Mutating a minibinder against a Bacillales inorganic diphosphatase

The target was an inorganic diphosphatase from Bacillales, with this sequence: MGKVLVFGHKSPDTDAICSAIAFADLKKQLGEDVEAVRLGDLNGETEYVLNHFGVAVPRLVKTVANEVPAVYLVDHNERAQSADDIEDVEVLSVVDHHRIANFETKAPLFYRAEPVGCTATIINKLYKEAAPRF

The starting design was a 70-residue minibinder: DALLIEFWRHLGRRPGDFTRDEPVAFIIILRRHYRELSPAVRRAAHAGFVQGYPNDAELLDDLAEIERAN

Computed backbone of the complex, before any changes:
């Protein structure tokens, strides 16, 4: 499997940014070539968090099909909230806690949706499920 | 280490400065990087979660699991 980008929604909040970074890290530990990117500028809260953890700010992109054939979505699913060219790439997975709307795929995917307060909660569960493999 | 210690002290003293879900993201980061942290930073992280989120048993159980594994 080639390189995959993972990202949260446009105008990202801390959940979107941190979930993308965390999911990319989880996938890297599983042997995948994954990069976390962002679809918009960080707010002040998110900058504070990343700076104090010493975590690199994800690279800003507007389009993804020019770089990769496939992506992972975190913290959103709706086309209007995603990359401008989202319909030109394959969505391999979605991890999200928002309502599902205006989203369709040509093939089955890993879709993990839970009615919880943030996507990071779901990603923490995915870490625990994967922990035996590390 | 000084910046990380300051961060964890801030979390403990003023958890309301963060969204209610950010401490879960911080647990994820700790799961990956805990072994790389100095004892002083580890102590600050523990104190921060206990002070800021004393009633969040799931969060504190996750932290304890990380600490026991390392």
């Amino acid at each position: 499997m080639g390189k995959v980008l993972v990202f949260g929604h446009k105008s990202p909040d801390t959940d979107a940014i941190c979930s993308a970074i965390a999911f990319a890290d989880l996938k890297k530990q599983l042997g995948e070539d994954v990069e976390a990117v962002r679809l918009g500028d960080l707010n002040g809260e998110t900058e504070y968090v990343l700076n104090h953890f010493g975590v690199a700010v994800p690279r800003l992109v507007k389009t993804v099909a020019n770089e990769v054939p496939a992506v992972y979505l975190v913290d959103h699913n709706e086309r209007a909230q995603s990359a401008d060219d989202i319909e030109d790439v394959e969505v391999l997975s979605v991890v999200d806690h928002h309502r599902i709307a205006n989203f369709e795929t040509k093939a089955p995917l890993f879709y993990r949706a839970e009615p919880v307060g943030c996507t990071a909660t779901i990603i923490n569960k995915l870490y625990k499920e994967a922990a035996p493999r590390f | 280490d000084a910046l990380l210690i300051e961060f964890w002290r801030h979390l403990g003293r003023r958890p309301g400065d963060f969204t209610r879900d950010e401490p879960v993201a911080f647990i994820i980061i700790l799961r990956r990087h805990y072994r790389e942290l100095s004892p002083a930073v580890r102590r600050a992280a523990h104190a921060g979660f206990v002070q800021g989120y004393p009633n969040d048993a799931e969060l504190l159980d996750d932290l304890a699991e990380i600490e026991r594994a390392n």

Every structure here was computed, and every verdict on binding came from a prediction of the interface rather than from a measurement.

The first round, E6F/A25L/F26N/E58D, made binder positions 6 and 25 greasier, made 26 polar and shortened the acid at 58. The starting design had no reliable placement on the target, so we could not say what its residues touched. The variant ranked lower, and it could not be placed either. The start remained the incumbent, the best design so far.

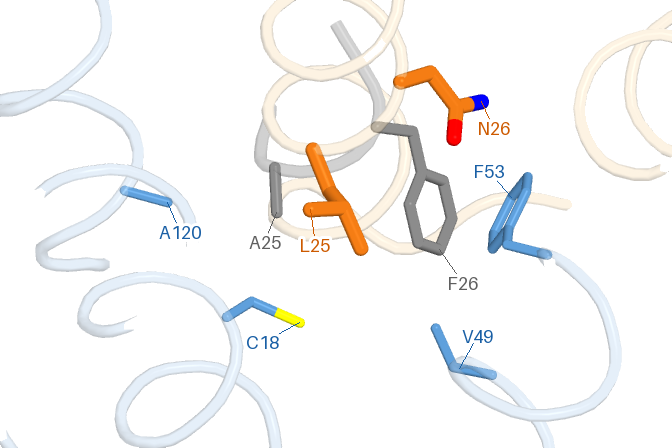
A25L and F26N, with old side chains in gray, new ones in orange, and target Cys18, Val49, Phe53 and Ala120 in blue. The close-ups each come from a single predicted structure, whose polar contacts are dashed; the description keeps to bonds found in a majority of the models.

Round two tried L4H, putting a polar ring in place of a leucine in the binder's first helix. Predicted affinity decreased. Lost hydrophobic packing was a possible cause, but there was no trustworthy pose to check.

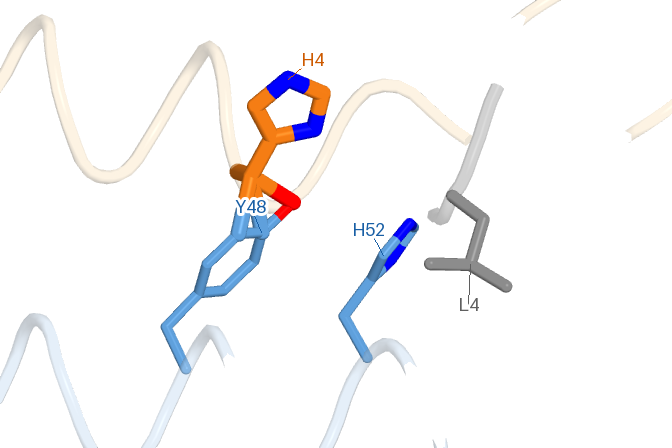
L4H near target Tyr48 and His52, with the old binder laid onto the new pose.

In round three, L4M/E6H/H10I/V24Y reworked the first helix and put a large aromatic in the second. The combination was predicted to be damaging. Its placement stayed uncertain, and no single mutation could be blamed.

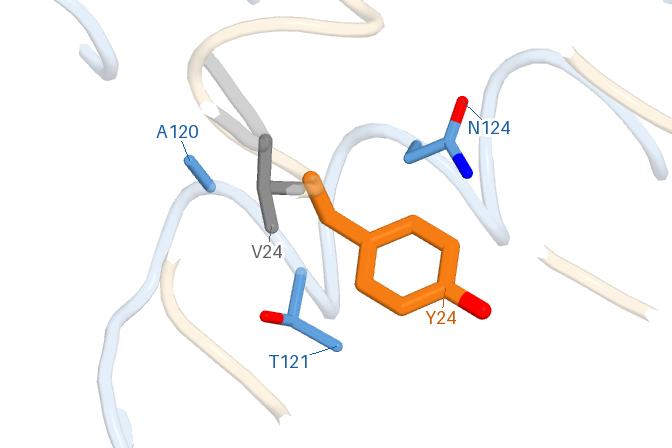
V24Y with target Ala120, Thr121 and Asn124.

Round four moved to the loop between those helices, where F18I exchanged a flat ring for a branched side chain. It ranked lower. Perhaps shape mattered as well as greasiness, though the model was too uncertain to tell.

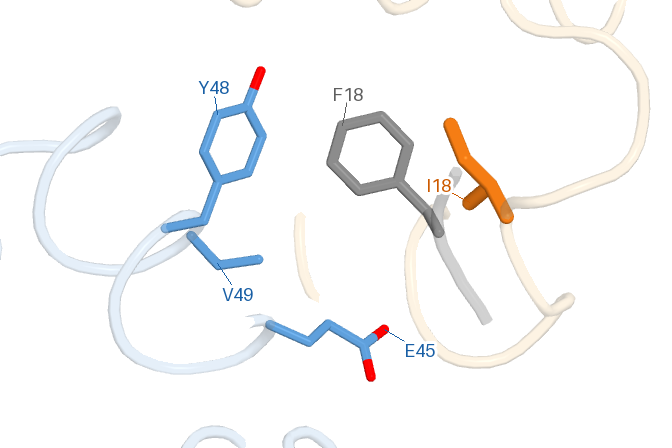
F18I with target Glu45, Tyr48 and Val49.

Next came H10F/F26V, removing hydrogen-bonding groups from the first helix and a ring from the second. Predicted affinity was lower than the incumbent's, with no dependable contacts to explain why.

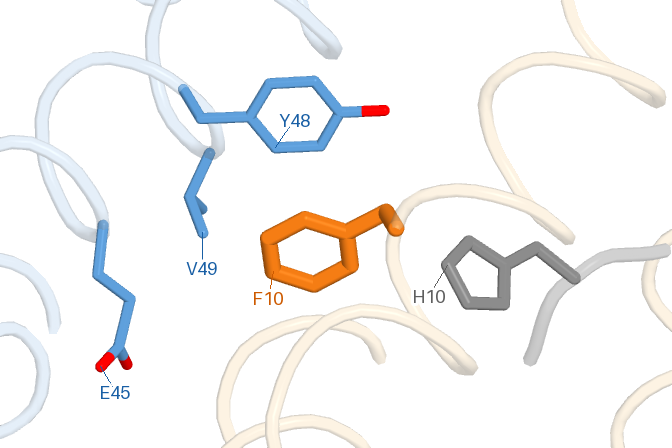
H10F near target Glu45, Tyr48 and Val49, with the old binder laid onto the new pose.

Round six tested E6L, trading a charge on the first helix for a hydrophobic group. Predicted affinity decreased. The pose remained unsettled, but this single mutation suggested that the glutamate supplied something leucine could not.

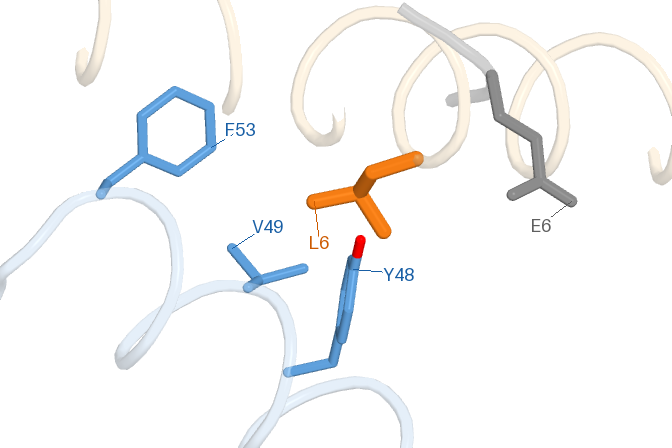
E6L near target Tyr48, Val49 and Phe53, with the old binder superimposed on the new pose.

Round seven, F7M/H10N/I28M/R31K, took two rings out of the first helix and made milder exchanges in the second. The design ranked lower, and without a credible pose the cause stayed open.

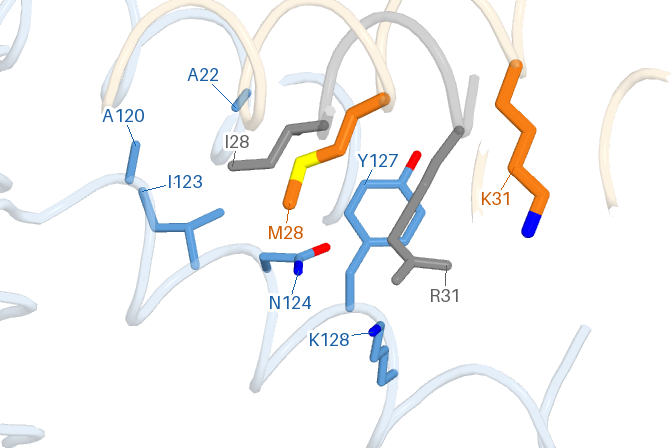
I28M and R31K with target Ala22, Ala120, Ile123, Asn124, Tyr127 and Lys128.

In round eight, W8Y/H10M/D21T/E22N altered two aromatics in the first helix and neutralized two acids near the start of the second. The set was predicted to be damaging, and again gave no interface firm enough to interpret.

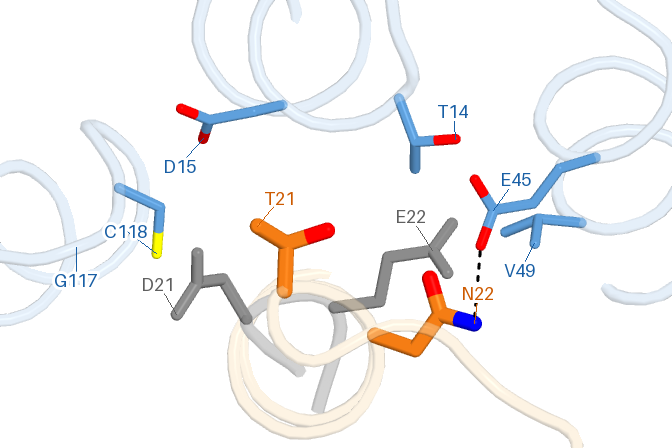
D21T and E22N with target Thr14, Asp15, Glu45, Val49, Gly117 and Cys118.

Round nine changed one of those acids alone, with E22H. It ranked lower and had no reliable placement. Simply removing the negative charge there was apparently not enough to help.

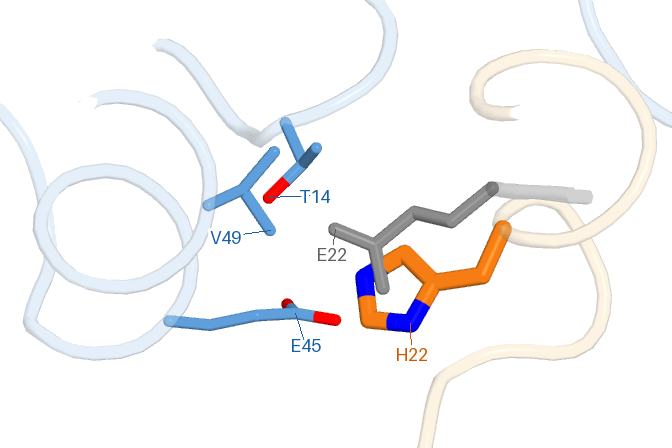
E22H with target Thr14, Glu45 and Val49.

Round ten tried I29Y, replacing a branched side chain farther along the second helix with an aromatic one. Predicted affinity increased greatly, and this became the incumbent. The binder now had a well-defined pose, with its Tyr29 resting against target Phe53 and Val55. The longer ring probably reached a hydrophobic patch that isoleucine had covered poorly, helping to fix the binder in one orientation.

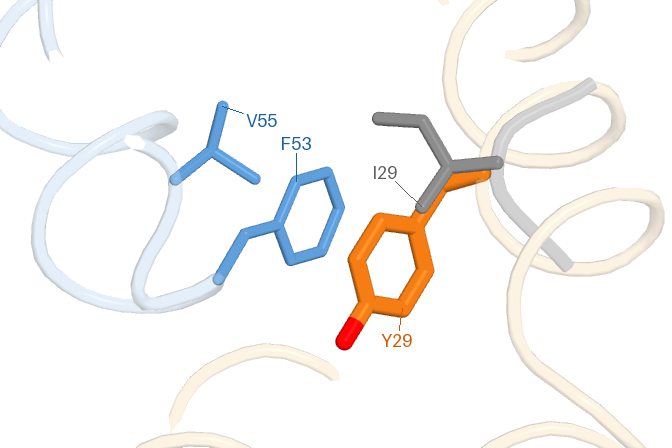
I29Y with target Phe53 and Val55.

Round eleven combined E22L/I28V/D62P/E65D. In the incumbent's second helix, Glu22 lay against target Thr14, close to the like charge of target Glu45, while Ile28 nestled among target Ala120, Ile123, Asn124 and Tyr127. In its fourth helix, Asp62 made a hydrogen bond to target Asn124 and a salt bridge to target Lys128, which binder Glu65 just grazed. The variant ranked far lower.

Binder Leu22 now met target Glu45 and Val49, and binder Asp65 paired with target Lys128. However, Val28 fell short of target Ile123, Pro62 lost both polar links, and the binder's first helix gave up contacts with target Tyr48 and His52. Proline tends to disrupt helices, making it a reasonable suspect, but it was not tested alone.

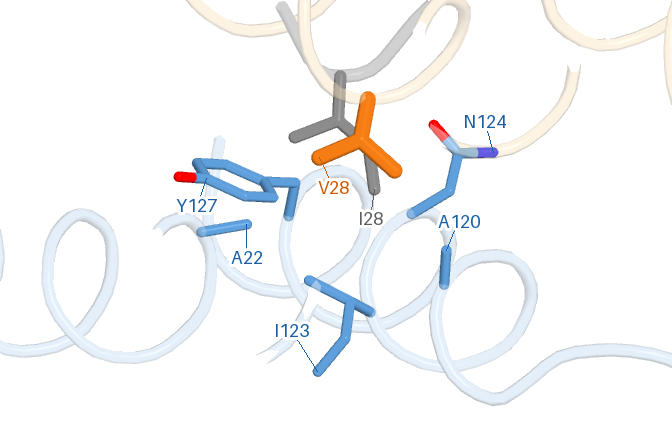
I28V with target Ala22, Ala120, Ile123, Asn124 and Tyr127.

Round twelve was E6N/A25K. Binder Glu6 had leaned on target His52, and binder Ala25 had lightly brushed target Cys18 and Ala120. Predicted affinity decreased sharply. Asn6 made no lasting contact, while Lys25 pressed against target Thr14 and Cys18. The loss could have come from the shorter reach at 6, from crowding a long charged side chain in at 25, or from both.

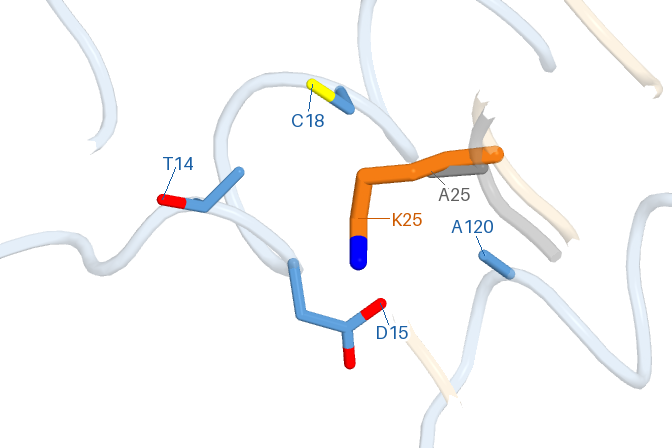
A25K with target Thr14, Asp15, Cys18 and Ala120.

Round thirteen changed only that lightly engaged alanine, with A25F. It was predicted to be damaging. The ring touched target Asp15, Cys18, Ser19 and Ala120, and some contacts appeared elsewhere, but binder Asp21, Ile28 and Tyr29 lost target Gly117, Ala120 and Val55, respectively. Bulk at 25 probably shifted the helix out of its seat, so one residue gained contacts at its neighbours' expense.

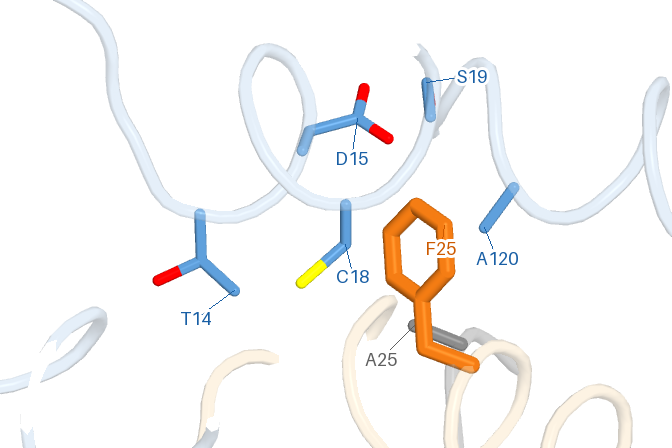
A25F with target Thr14, Asp15, Cys18, Ser19 and Ala120.

In round fourteen, T19S removed a methyl group from a binder loop residue that had only skimmed target Glu45. The variant ranked higher and became the incumbent. The new serine had no consistent contact with the target, so the contacts did not explain the gain.

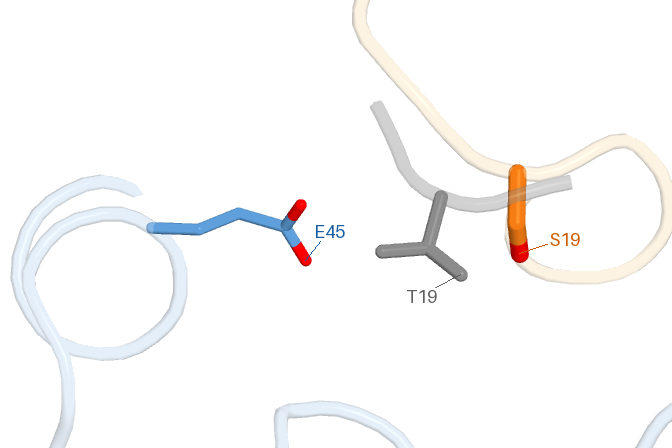
T19S with target Glu45.

Round fifteen, F26Y, added a hydroxyl to a second-helix ring that sat against target Val49 and Phe53. Predicted affinity was far lower, and the binder could no longer be placed with confidence. That hydrophobic spot likely offered the hydroxyl neither room nor a hydrogen-bonding partner.

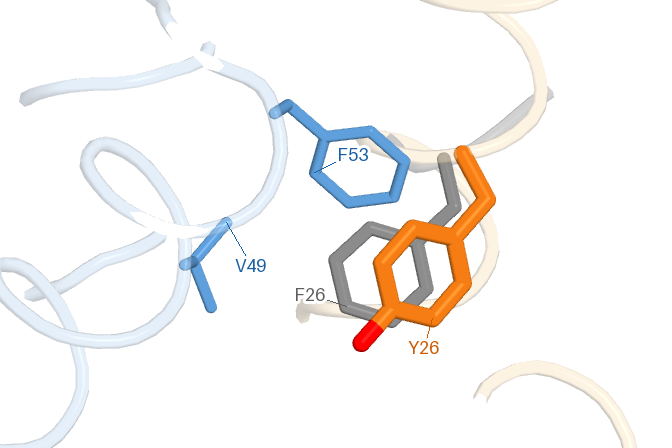
F26Y with target Val49 and Phe53.

Round sixteen tried E65Y in the fourth helix, where the glutamate had made glancing contact with target Lys128. The mutation was predicted to be severely damaging. Tyr65 found no stable partner on the target. Losing an acid near the lysine may have mattered, since charges attract without touching, but so faint a contact hardly explained the size of the drop.

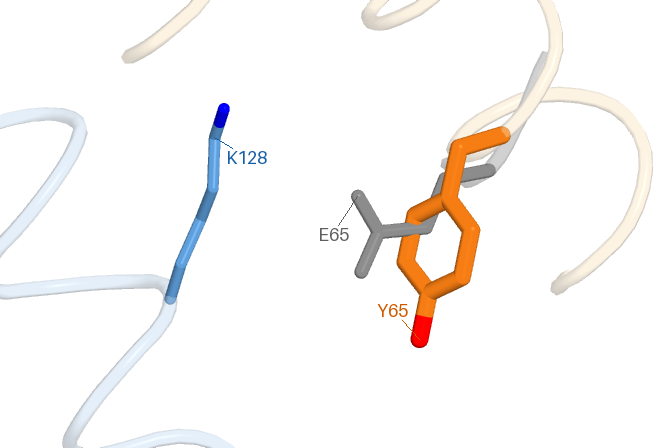
E65Y with target Lys128.

Round seventeen brought S19T/D21A/F26A/D62N. Binder Ser19 had no regular partner, Asp21 lay against target Gly117 and Cys118, Phe26 covered target Val49 and Phe53, and Asp62 linked to target Asn124 and Lys128. Predicted affinity increased, and all four mutations were carried forward.

Binder Ala21 now sat against target Thr14 and Asp15, Ala26 just reached target Phe53, and the restored Thr19 stayed unengaged. Asn62 kept the hydrogen bond to target Asn124 but lost the salt bridge. Elsewhere, binder Glu6, Phe18 and Arg20 gained interactions with target His52, Tyr48 and Cys118, respectively, while Tyr29 left target Val55. Smaller side chains and one less acid near target Asp15 may have let the binder settle differently, though the credit belonged to the set.

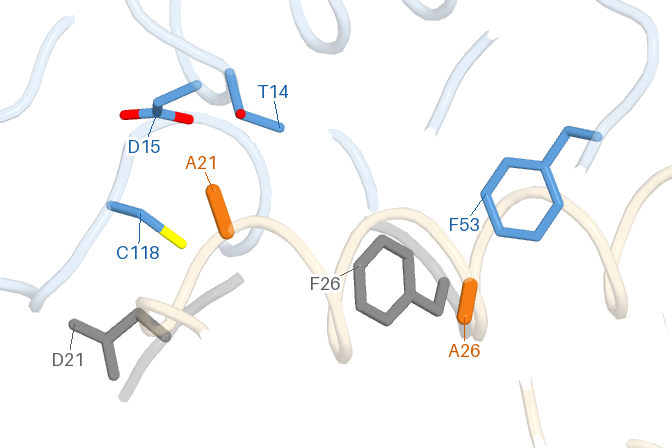
D21A and F26A near target Thr14, Asp15, Phe53 and Cys118, with the old binder laid onto the new pose.

Round eighteen paired E22A/H46R. Binder Glu22 had hydrogen-bonded to target Thr14 and touched target Val49, while His46, in the third helix, had no persistent target contact. The pair was predicted to be advantageous and gave us a new incumbent.

Ala22 only brushed target Thr14, Glu45 and Val49, and Arg46 stayed off the interface. Binder Thr19, however, now hydrogen-bonded to target Glu45, including through a backbone group. Replacing a neighbouring acid with something small plausibly relieved repulsion and let the loop approach. Size may have mattered too, since variants with histidine, asparagine or leucine at 22 had ranked lower, albeit in other backgrounds. A contribution from Arg46 could not be excluded.

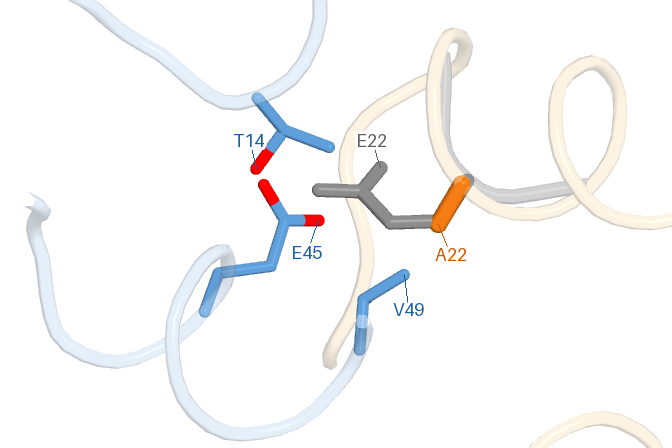
E22A with target Thr14, Glu45 and Val49.

Round nineteen, Y29W, enlarged the binder ring resting on target Phe53. It was predicted to be tolerated, ranking about level with the incumbent, which was kept. Trp29 held the same contact, and target Tyr127 exchanged binder Arg31 for Arg32 as a partner. Either aromatic seemed able to cover this spot.

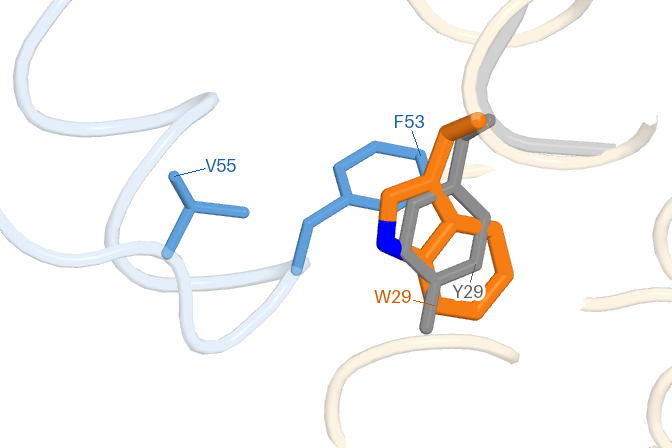
Y29W with target Phe53 and Val55.

The best design overall was therefore the one from round eighteen. It carried D21A/E22A/F26A/I29Y/H46R/D62N, ranked far higher than the start, and had a confidently predicted interface.

Its sequence was: DALLIEFWRHLGRRPGDFTRAAPVAAIIYLRRHYRELSPAVRRAARAGFVQGYPNDAELLDNLAEIERAN

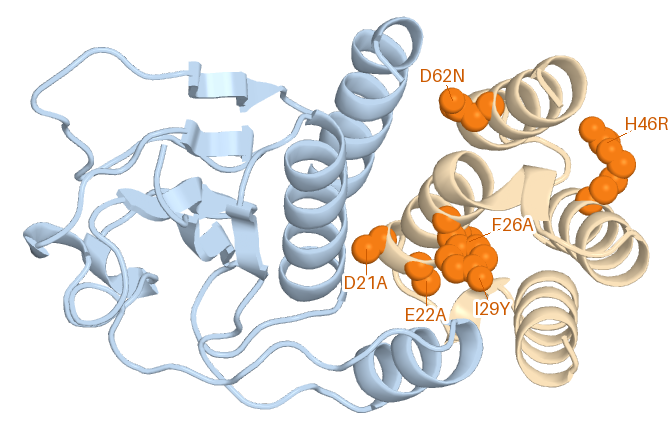
The whole final complex, with the target in pale blue, the binder in pale orange, and side chains that differ from the start as orange spheres.

So what did this target want from a binder? Most clearly, the predictions favored an aromatic at binder position 29, tyrosine or tryptophan, against target Phe53. In the final model, binder Leu4, Phe7, Trp8 and Ala26 gathered around that same ring. Binder Leu3, Glu6 and Phe7 met target His52, while binder His10 and Phe18 met target Tyr48. Single replacements of binder Leu4, Glu6 and Phe18 all ranked lower, which argued for keeping them.

Along the binder's second helix, the predictions favored small, neutral side chains at 21, 22, 25 and 26, although the alanines at 21, 22 and 26 were tested only alongside other mutations. In that arrangement, binder Thr19 hydrogen-bonded to target Glu45, and the hydrophobic Val24 and Ile28 filled the surface around target Ala120.

Polar groups completed the modelled interface. Binder Arg31 and Asn62 hydrogen-bonded to target Asn124, and binder Glu58 to target Thr121, while salt bridges joined binder Arg32 to target Asp25 and binder Glu65 to target Lys128. The predictions argued against bulk at binder position 25 and against tyrosine at 26 or 65. Less certainly, they also argued against proline in the fourth helix and against acids facing target Asp15 and Glu45.